Client: The site mixes exposed hydrophobic side chains, charged groups and strand backbone that can take hydrogen bonds. How does an antibody Fv satisfy all three? The target is a mannose-6-phosphate isomerase type II C-terminal domain-containing protein from the Parcubacteria group.

Target sequence: MEHEIKKETRPWGEFVQYVFNEKCTVKIITVKKGEELSLQSHENRDELWVAIDNDLKVELDGREIFPKREDIVFIPRKSKHRLSAPNKKGRILEVSFGDFDEKDEIRYEDKYGRK

Starting Fv: VH: QVQLTESGPGLVAPSQSLSITCTVSGFRIFVFEVHWVRQPPGKGLEWLVVIDFNGNKDYNSALKSRLSISKDNSKSQVFLKMNSLQTDDTAMYYCARMTGPDYWGQGTTLTVSS VL: DIELTQSPATLSVTPGDSVSLSCRASQSIYDFLHWYQQKSHESPRLLIKYASELESGIPSRFSGSGSGTDFTLSINSVETEDFGMYFCQQNWKVPYTFGGGTKLEIK

Backbone model:
């Protein structure tokens, strides 16, 4: 099922639609300067990240992406990804589609040695 | 419902440039990445380049000096250019979405010949 | 670059036989290995993603297994429509790469 992510222009301005009538979990992730999340994938969910701040780094399927404020990063199920803040503290809005399971995570690298 | 369609010149002389257009329907290239892959006659597949939803690009390093990629989100089109064509660039050229789920165009043949 | 080595190069079988095709990666790619079928004059068609997940619309006689460096595509009871080329592909690390292919042909 394709998610309805779109951008629409109107006489008064524009909007970006991230989710349309589907179950999701939404949170803001803040990453401290010089810190990173684990390199990971999810078996059963897609995610959409929206950069709140500049200067974030995203690794996605072996590529490095540096989103600007309001840029999106779509993360399909099973895609390898990591968020980091190499130069200063930064925030991302995370939309997790469908049912969220915190245990639905495979970690490939983890700076903090977590299980 | 999802379609990718390649259109290109078919036959090009050596040393000239290739320009191929991928036209997409059924998904938005504002959200999803588009890849280019080629296949010489009777041979295997070679990944060339990707352009992502933000316009970020990654190239096969062996071909990077000759390739460029761009897109027009409003027209749902992705453009591949290759310079300094040689006869061994003769191949079927495909555009594809390779992240969940997978969709391929039918390909367009490029023949590089005098 | 991550090399994918497919074997055998050619596999000659009779319809109804069961077969296995091998793909070996030059380094661990976990389960980031995908299998494609390509019939003559057609685009590649995804069969198996992430080593073992059957793509929607693909017959259940196809299955995939493996992780790390060694991967197998299995076809239980080959049908006449299955003859063609089979490629493995990895998306663990850029540049993405394909194996050289295995040709499945009628004996």

Consultant: Every structure and outcome here is computed, and none is measured. Numbering is sequential along each chain. Binder residues carry HC or LC, for heavy or light chain; residues without a prefix are the target's.

Client: HC F53 rests against L60, I72 and V73. Is the HC F53N variant going to bind the target worse?

Consultant: No, it is predicted to bind better, and becomes the running best. Asparagine hydrogen-bonds to the I72 backbone, which apparently suits this spot better than a ring against the side chains.

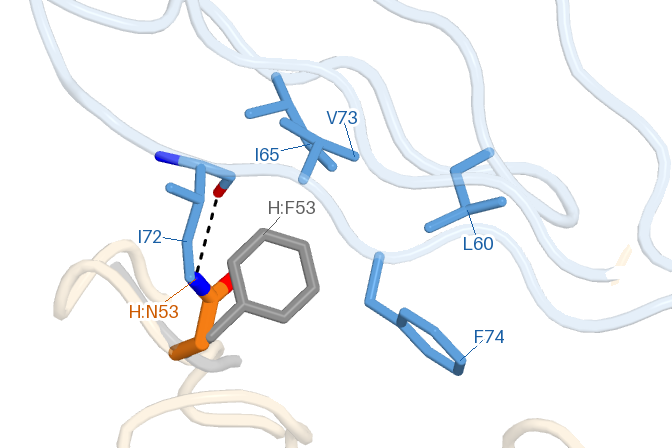
HC F53N beside target L60, I72 and V73, with the old side chain gray, the new one orange and target residues blue. In every panel, a dashed line is a polar contact in that particular model; the discussion ignores those that don't recur across predictions.

Client: In that running best, HC F30 lies against K6, K7, V16 and I72. Does HC F30L weaken binding?

Consultant: Yes, in the prediction it does, so phenylalanine stays. Leucine only grazes I72, and probably lacks the breadth to cover this patch.

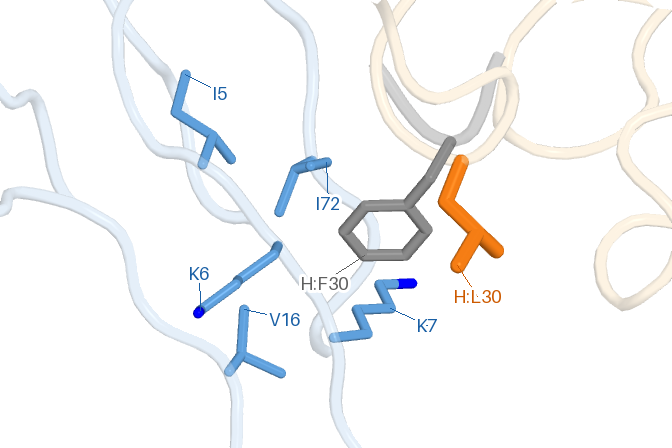
HC F30L near target K6, K7, V16 and I72.

Client: LC D31 brushes Y108, and LC Y96 hydrogen-bonds to the D61 backbone. Which direction does binding move with LC D31I plus LC Y96E?

Consultant: Sharply downward, as modelled, and both are dropped. Isoleucine still just brushes Y108, glutamate finds no stable partner, and LC E53 loses its salt bridge to R77. Replacing a hydrogen-bond donor with an acid near D61 is a plausible cause, though neither substitution is isolated.

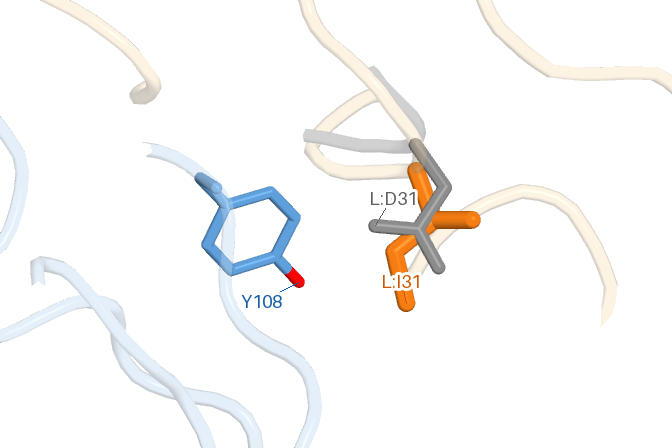
LC D31I near target Y108, with the old binder overlaid on the new pose.

Client: LC Y50 leans on K78. Is the LC Y50F variant going to bind worse?

Consultant: No, about equally by prediction, so the running best stands. Phenylalanine keeps the K78 contact, suggesting that the hydroxyl adds little.

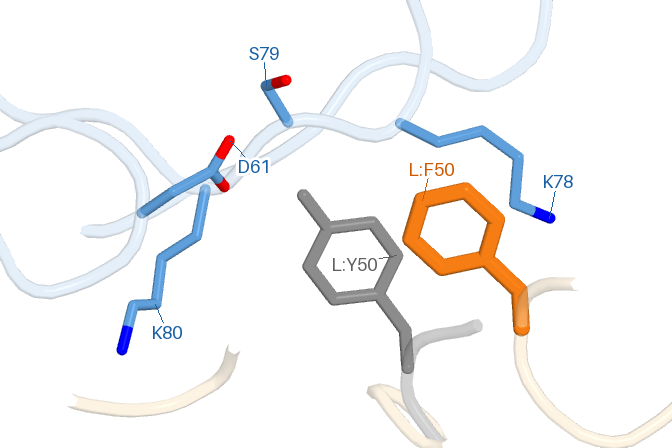
LC Y50F with target D61, K78, S79 and K80.

Client: HC F27 has no lasting contact, LC V94 touches R63, and LC Y96 bonds to the D61 backbone. Do HC F27L, LC V94A and LC Y96H together weaken binding?

Consultant: Yes, predicted binding falls, and none is kept. Leucine stays out of contact, alanine forms a backbone-to-backbone hydrogen bond with G62, and histidine retains the D61 bond. Elsewhere HC N56 gains I65, while HC F30 loses K6 and HC T99 loses P76. Reduced packing may outweigh the gains, but no single substitution can be blamed.

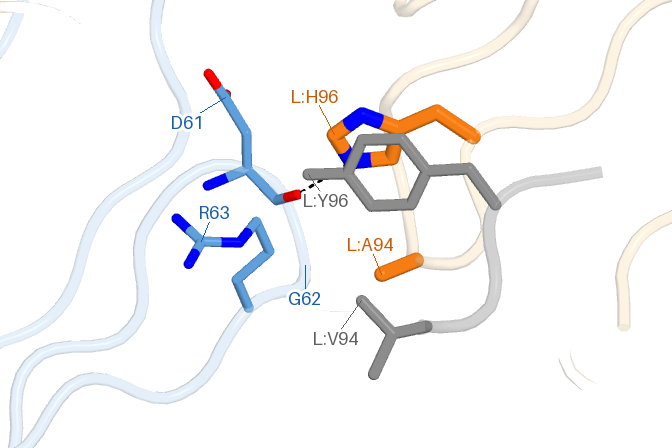
LC V94A and LC Y96H beside target D61, G62 and R63.

Client: HC D58 now makes only glancing contact with R63. Which direction does binding move with HC D58Q?

Consultant: Upward in the model, giving a new running best. Glutamine lies against R63 and hydrogen-bonds to the E64 backbone. Its extra length and amide donor probably allow a bond that aspartate cannot make.

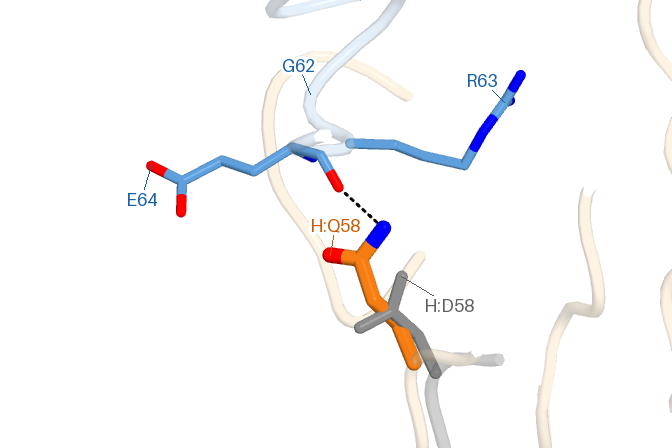
HC D58Q with target G62, R63 and E64.

Client: HC F30 covers K6, K7, V16 and I72, while LC Y96 now hydrogen-bonds to R63 as well as the D61 backbone. Is a variant with HC F30N and LC Y96P going to bind worse?

Consultant: Yes, far worse by prediction, so it is discarded. Asparagine merely skims K7 and I72, and proline holds no contact. HC V50 also loses R63, and LC E53 its bridge to R77. Removing two well-placed rings likely explains it, in unknown shares.

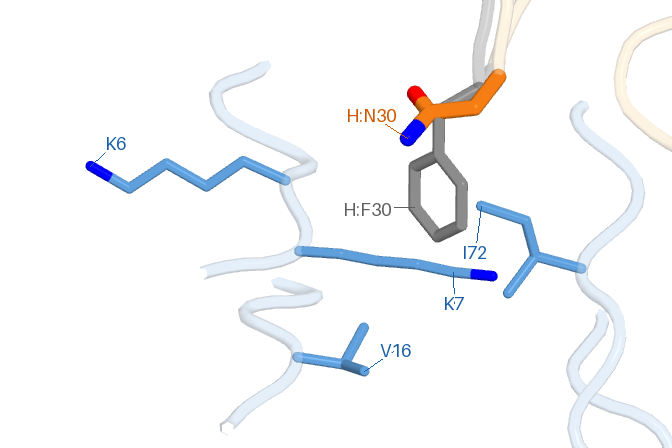
HC F30N near target K6, K7, V16 and I72.

Client: HC G100 grazes P76, LC D31 grazes Y108, and LC V94 sits against R63. Do HC G100A, LC D31Q and LC V94L weaken binding?

Consultant: No, they are predicted to strengthen it, and all three join the running best. Alanine still only grazes P76, glutamine hydrogen-bonds to Y108, and leucine spans G62 and R63. HC N56 also picks up I65. The longer light-chain side chains may close gaps, but the credit belongs to the set.

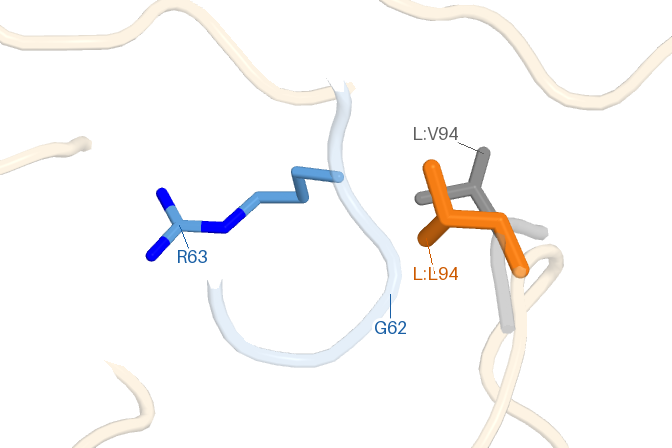
LC V94L beside target G62 and R63.

Client: HC D52 lightly touches I65, and HC T99 skims D61, R63 and P76. Which way does binding move with HC D52E plus HC T99K?

Consultant: Upward, as computed, and both carry forward. Glutamate lies along R63 and I65 and forms a salt bridge with R63, while lysine has no settled contact. HC N54 trades its I72 backbone bond for bonds to D71 and the F66 backbone. HC N56 leaves I65 to bond to that same backbone, and LC L94 loses G62. Glutamate's reach is a likely contributor, though it is not tested alone.

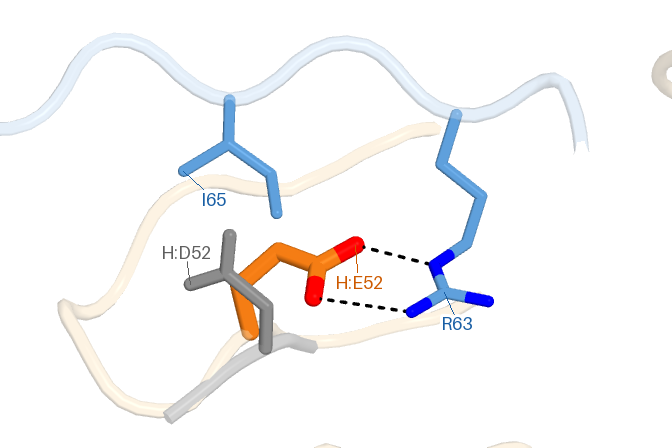
HC D52E with target R63 and I65.

Client: HC Y103 hydrogen-bonds to E2. Is the HC Y103A variant going to bind worse?

Consultant: No, predicted binding is about equal, and tyrosine stays. Alanine loses the contact, while HC V31 gains one with F74. The E2 bond seems either minor or compensated.

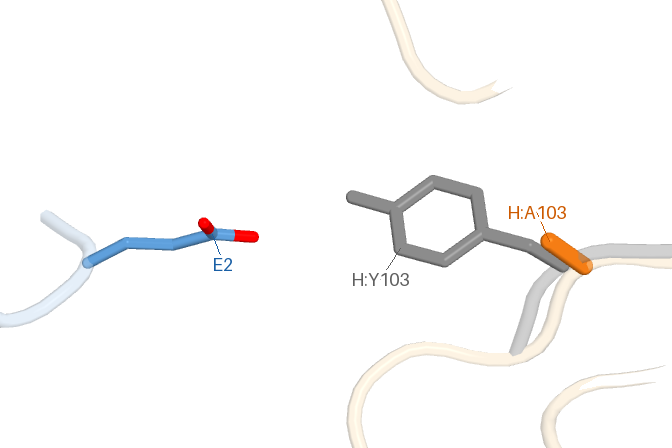
HC Y103A near target E2.

Client: HC F32 rests on F74, and HC N56 bonds to the F66 backbone. Do HC F32Y and HC N56K weaken binding?

Consultant: Yes, in the model they do, so neither is retained. Tyrosine keeps F74 and adds a hydrogen bond to E2. Lysine touches F66 and bonds to the E64 backbone instead, and HC N54 loses its F66 bond too. Losing those paired backbone bonds may be the cost, although the tyrosine could contribute.

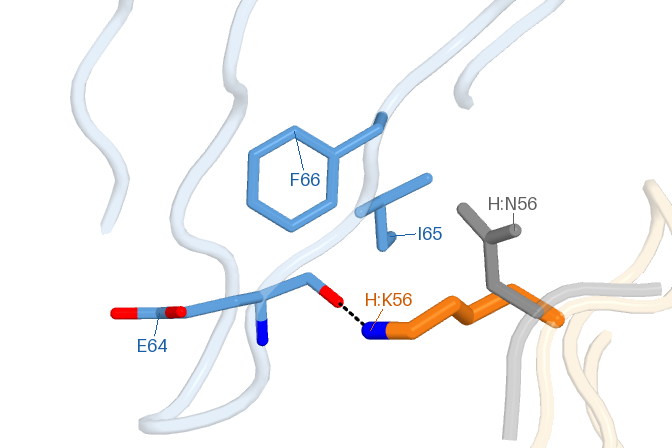
HC N56K beside target E64, I65 and F66.

Client: HC N56 has that F66 bond, LC F32 contacts K80 and Y108, and LC Y50 contacts K78. Where does binding go with HC N56H, LC F32L and LC Y50I?

Consultant: Downward by prediction, leaving the running best unchanged. Histidine touches F66 and bonds to the E64 backbone, while leucine and isoleucine keep the old partners. Both F66 backbone bonds vanish again, as does the bond from LC Q31 to Y108. Those losses seem to outweigh gains that include a salt bridge from HC R28 to E8.

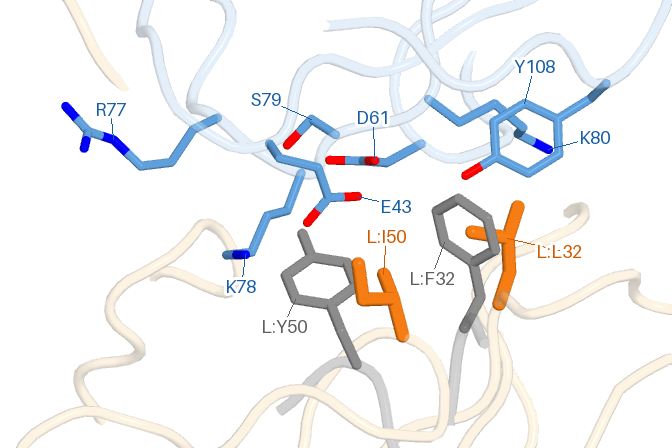
LC F32L and LC Y50I with target residues including K78, K80 and Y108.

Client: HC F32 meets F74, HC V50 meets R63, and HC E52 touches I65 and pairs with R63. Is a variant with HC F32R, HC V50A and HC E52R going to bind worse?

Consultant: Yes, it is predicted to bind far worse and is rejected. Its placement on the target is too uncertain to read contacts from. Arginine replacing the acid beside R63 could cause repulsion, but that is only a chemical inference about one of three substitutions.

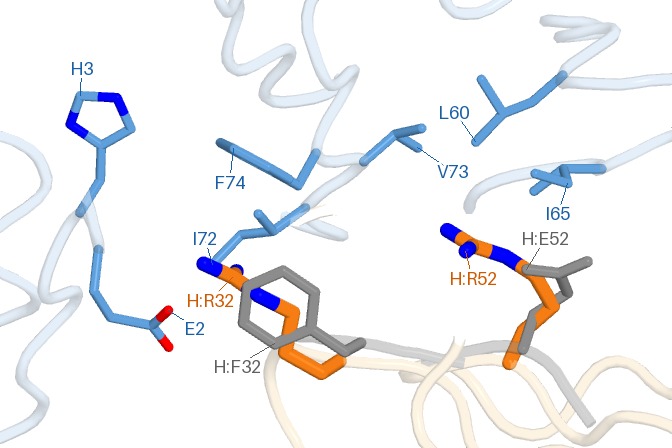
HC E52R and HC F32R with target residues including E2, I65, I72 and F74.

Client: HC Q58 contacts R63 and bonds to the E64 backbone, and LC Q31 bonds to Y108. Do the reversions HC Q58D and LC Q31D weaken binding?

Consultant: Yes, greatly in the prediction, so both glutamines remain. HC D58 scarcely reaches R63 and E64, and LC D31 has no stable contact, though LC L94 regains G62. The lost hydrogen bonds probably matter, consistent with the earlier gain from HC D58Q alone.

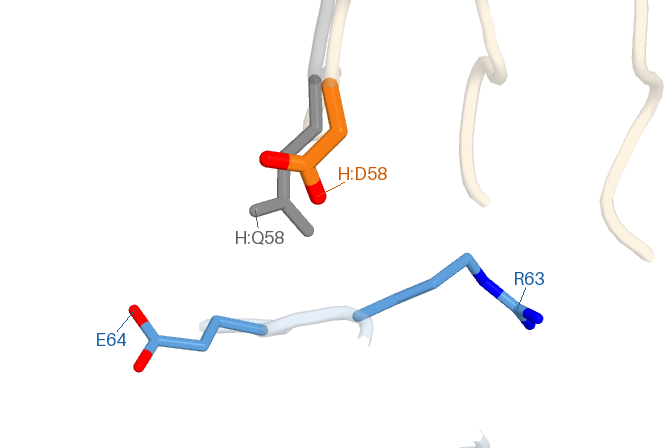
HC Q58D beside target R63 and E64.

Client: HC R97 forms a salt bridge with E2. Which direction does binding move with HC R97H?

Consultant: Nowhere; predicted binding stays flat, and arginine is kept. Histidine makes no lasting contact, and HC R28 loses K6. As with HC Y103A, an individual link to E2 appears dispensable.

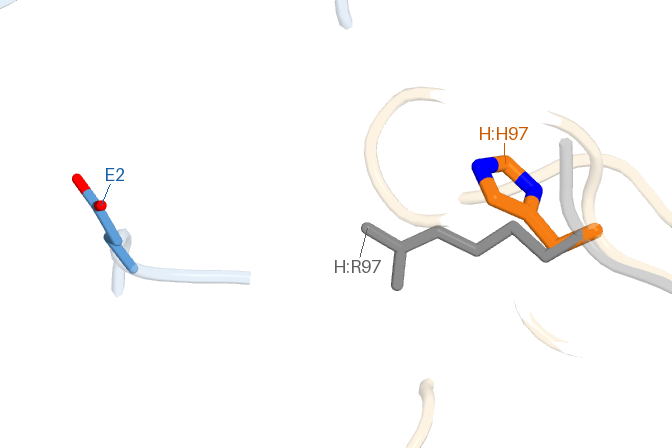
HC R97H near target E2.

Client: Back at LC Y50, against K78, is the LC Y50H variant going to bind worse?

Consultant: No, about equally as modelled, so it is not adopted. Histidine also lies against K78, where a smaller, more polar ring seems sufficient.

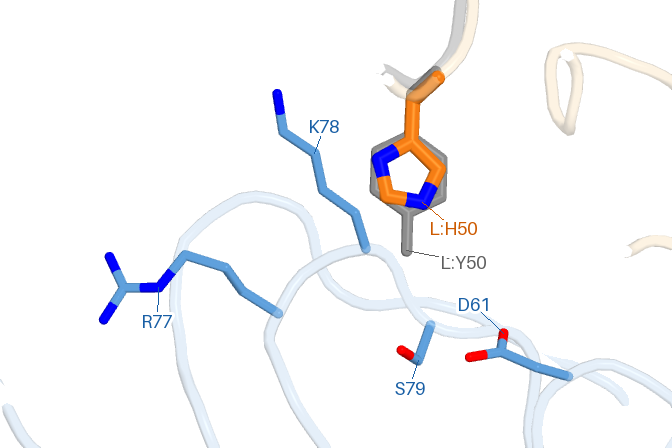
LC Y50H with target D61, R77, K78 and S79.

Client: Does LC Y50W, a larger ring at that K78 contact, weaken binding?

Consultant: No, predicted binding looks unaffected, and tyrosine stays. Tryptophan rests on K78 without gaining a partner, so its extra surface probably goes unused.

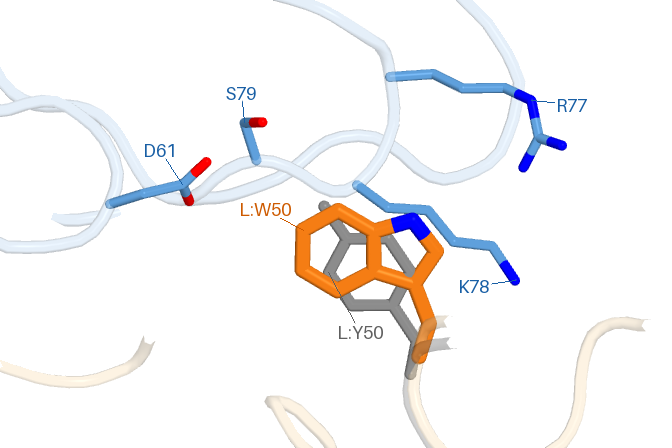
LC Y50W with target D61, R77, K78 and S79.

Client: Which design is best overall?

Consultant: The one carrying HC D52E, HC F53N, HC D58Q, HC T99K, HC G100A, LC D31Q and LC V94L. It is predicted to bind far better than the start, with a confidently modelled interface.

Final Fv: VH: QVQLTESGPGLVAPSQSLSITCTVSGFRIFVFEVHWVRQPPGKGLEWLVVIENNGNKQYNSALKSRLSISKDNSKSQVFLKMNSLQTDDTAMYYCARMKAPDYWGQGTTLTVSS VL: DIELTQSPATLSVTPGDSVSLSCRASQSIYQFLHWYQQKSHESPRLLIKYASELESGIPSRFSGSGSGTDFTLSINSVETEDFGMYFCQQNWKLPYTFGGGTKLEIK

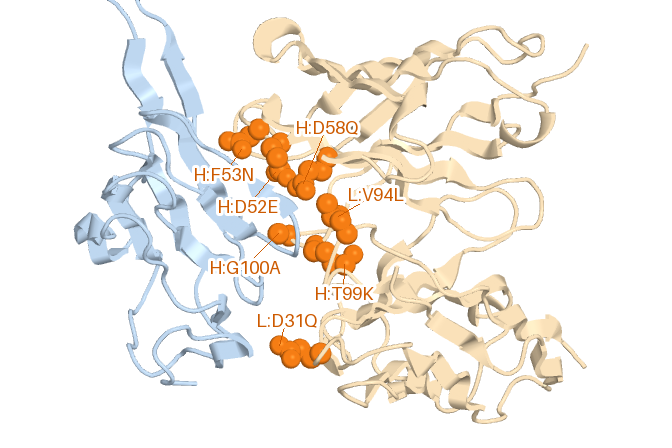
The final complex, with the target pale blue, the binder pale orange and side chains that differ from the start as orange spheres.

Client: So what does this target want from a binder?

Consultant: The predictions favor amides that hydrogen-bond to its backbone: HC N53 to I72, HC Q58 to E64, and HC N54 and HC N56 to F66. The first two have support from single substitutions. Around R63, they favor the acids HC E33 and HC E52, with packing from HC V50, LC L94 and LC Y96, which also bonds to the D61 backbone.

They also favor an aromatic ring at HC 30, over K7, V16 and I72. The best design keeps HC F32 on F74, LC F32 and LC W92 on K80 and Y108, and LC Q31 bonded to Y108, though their separate contributions are unknown. LC 50 accepts every ring tried, and either link to E2 can go.

They disfavor shrinking HC F30. On the less specific evidence of combined substitutions, they also argue against replacing LC Y96 or HC N56, returning aspartates to HC 58 and LC 31, or putting positive charge at HC 52 beside R63.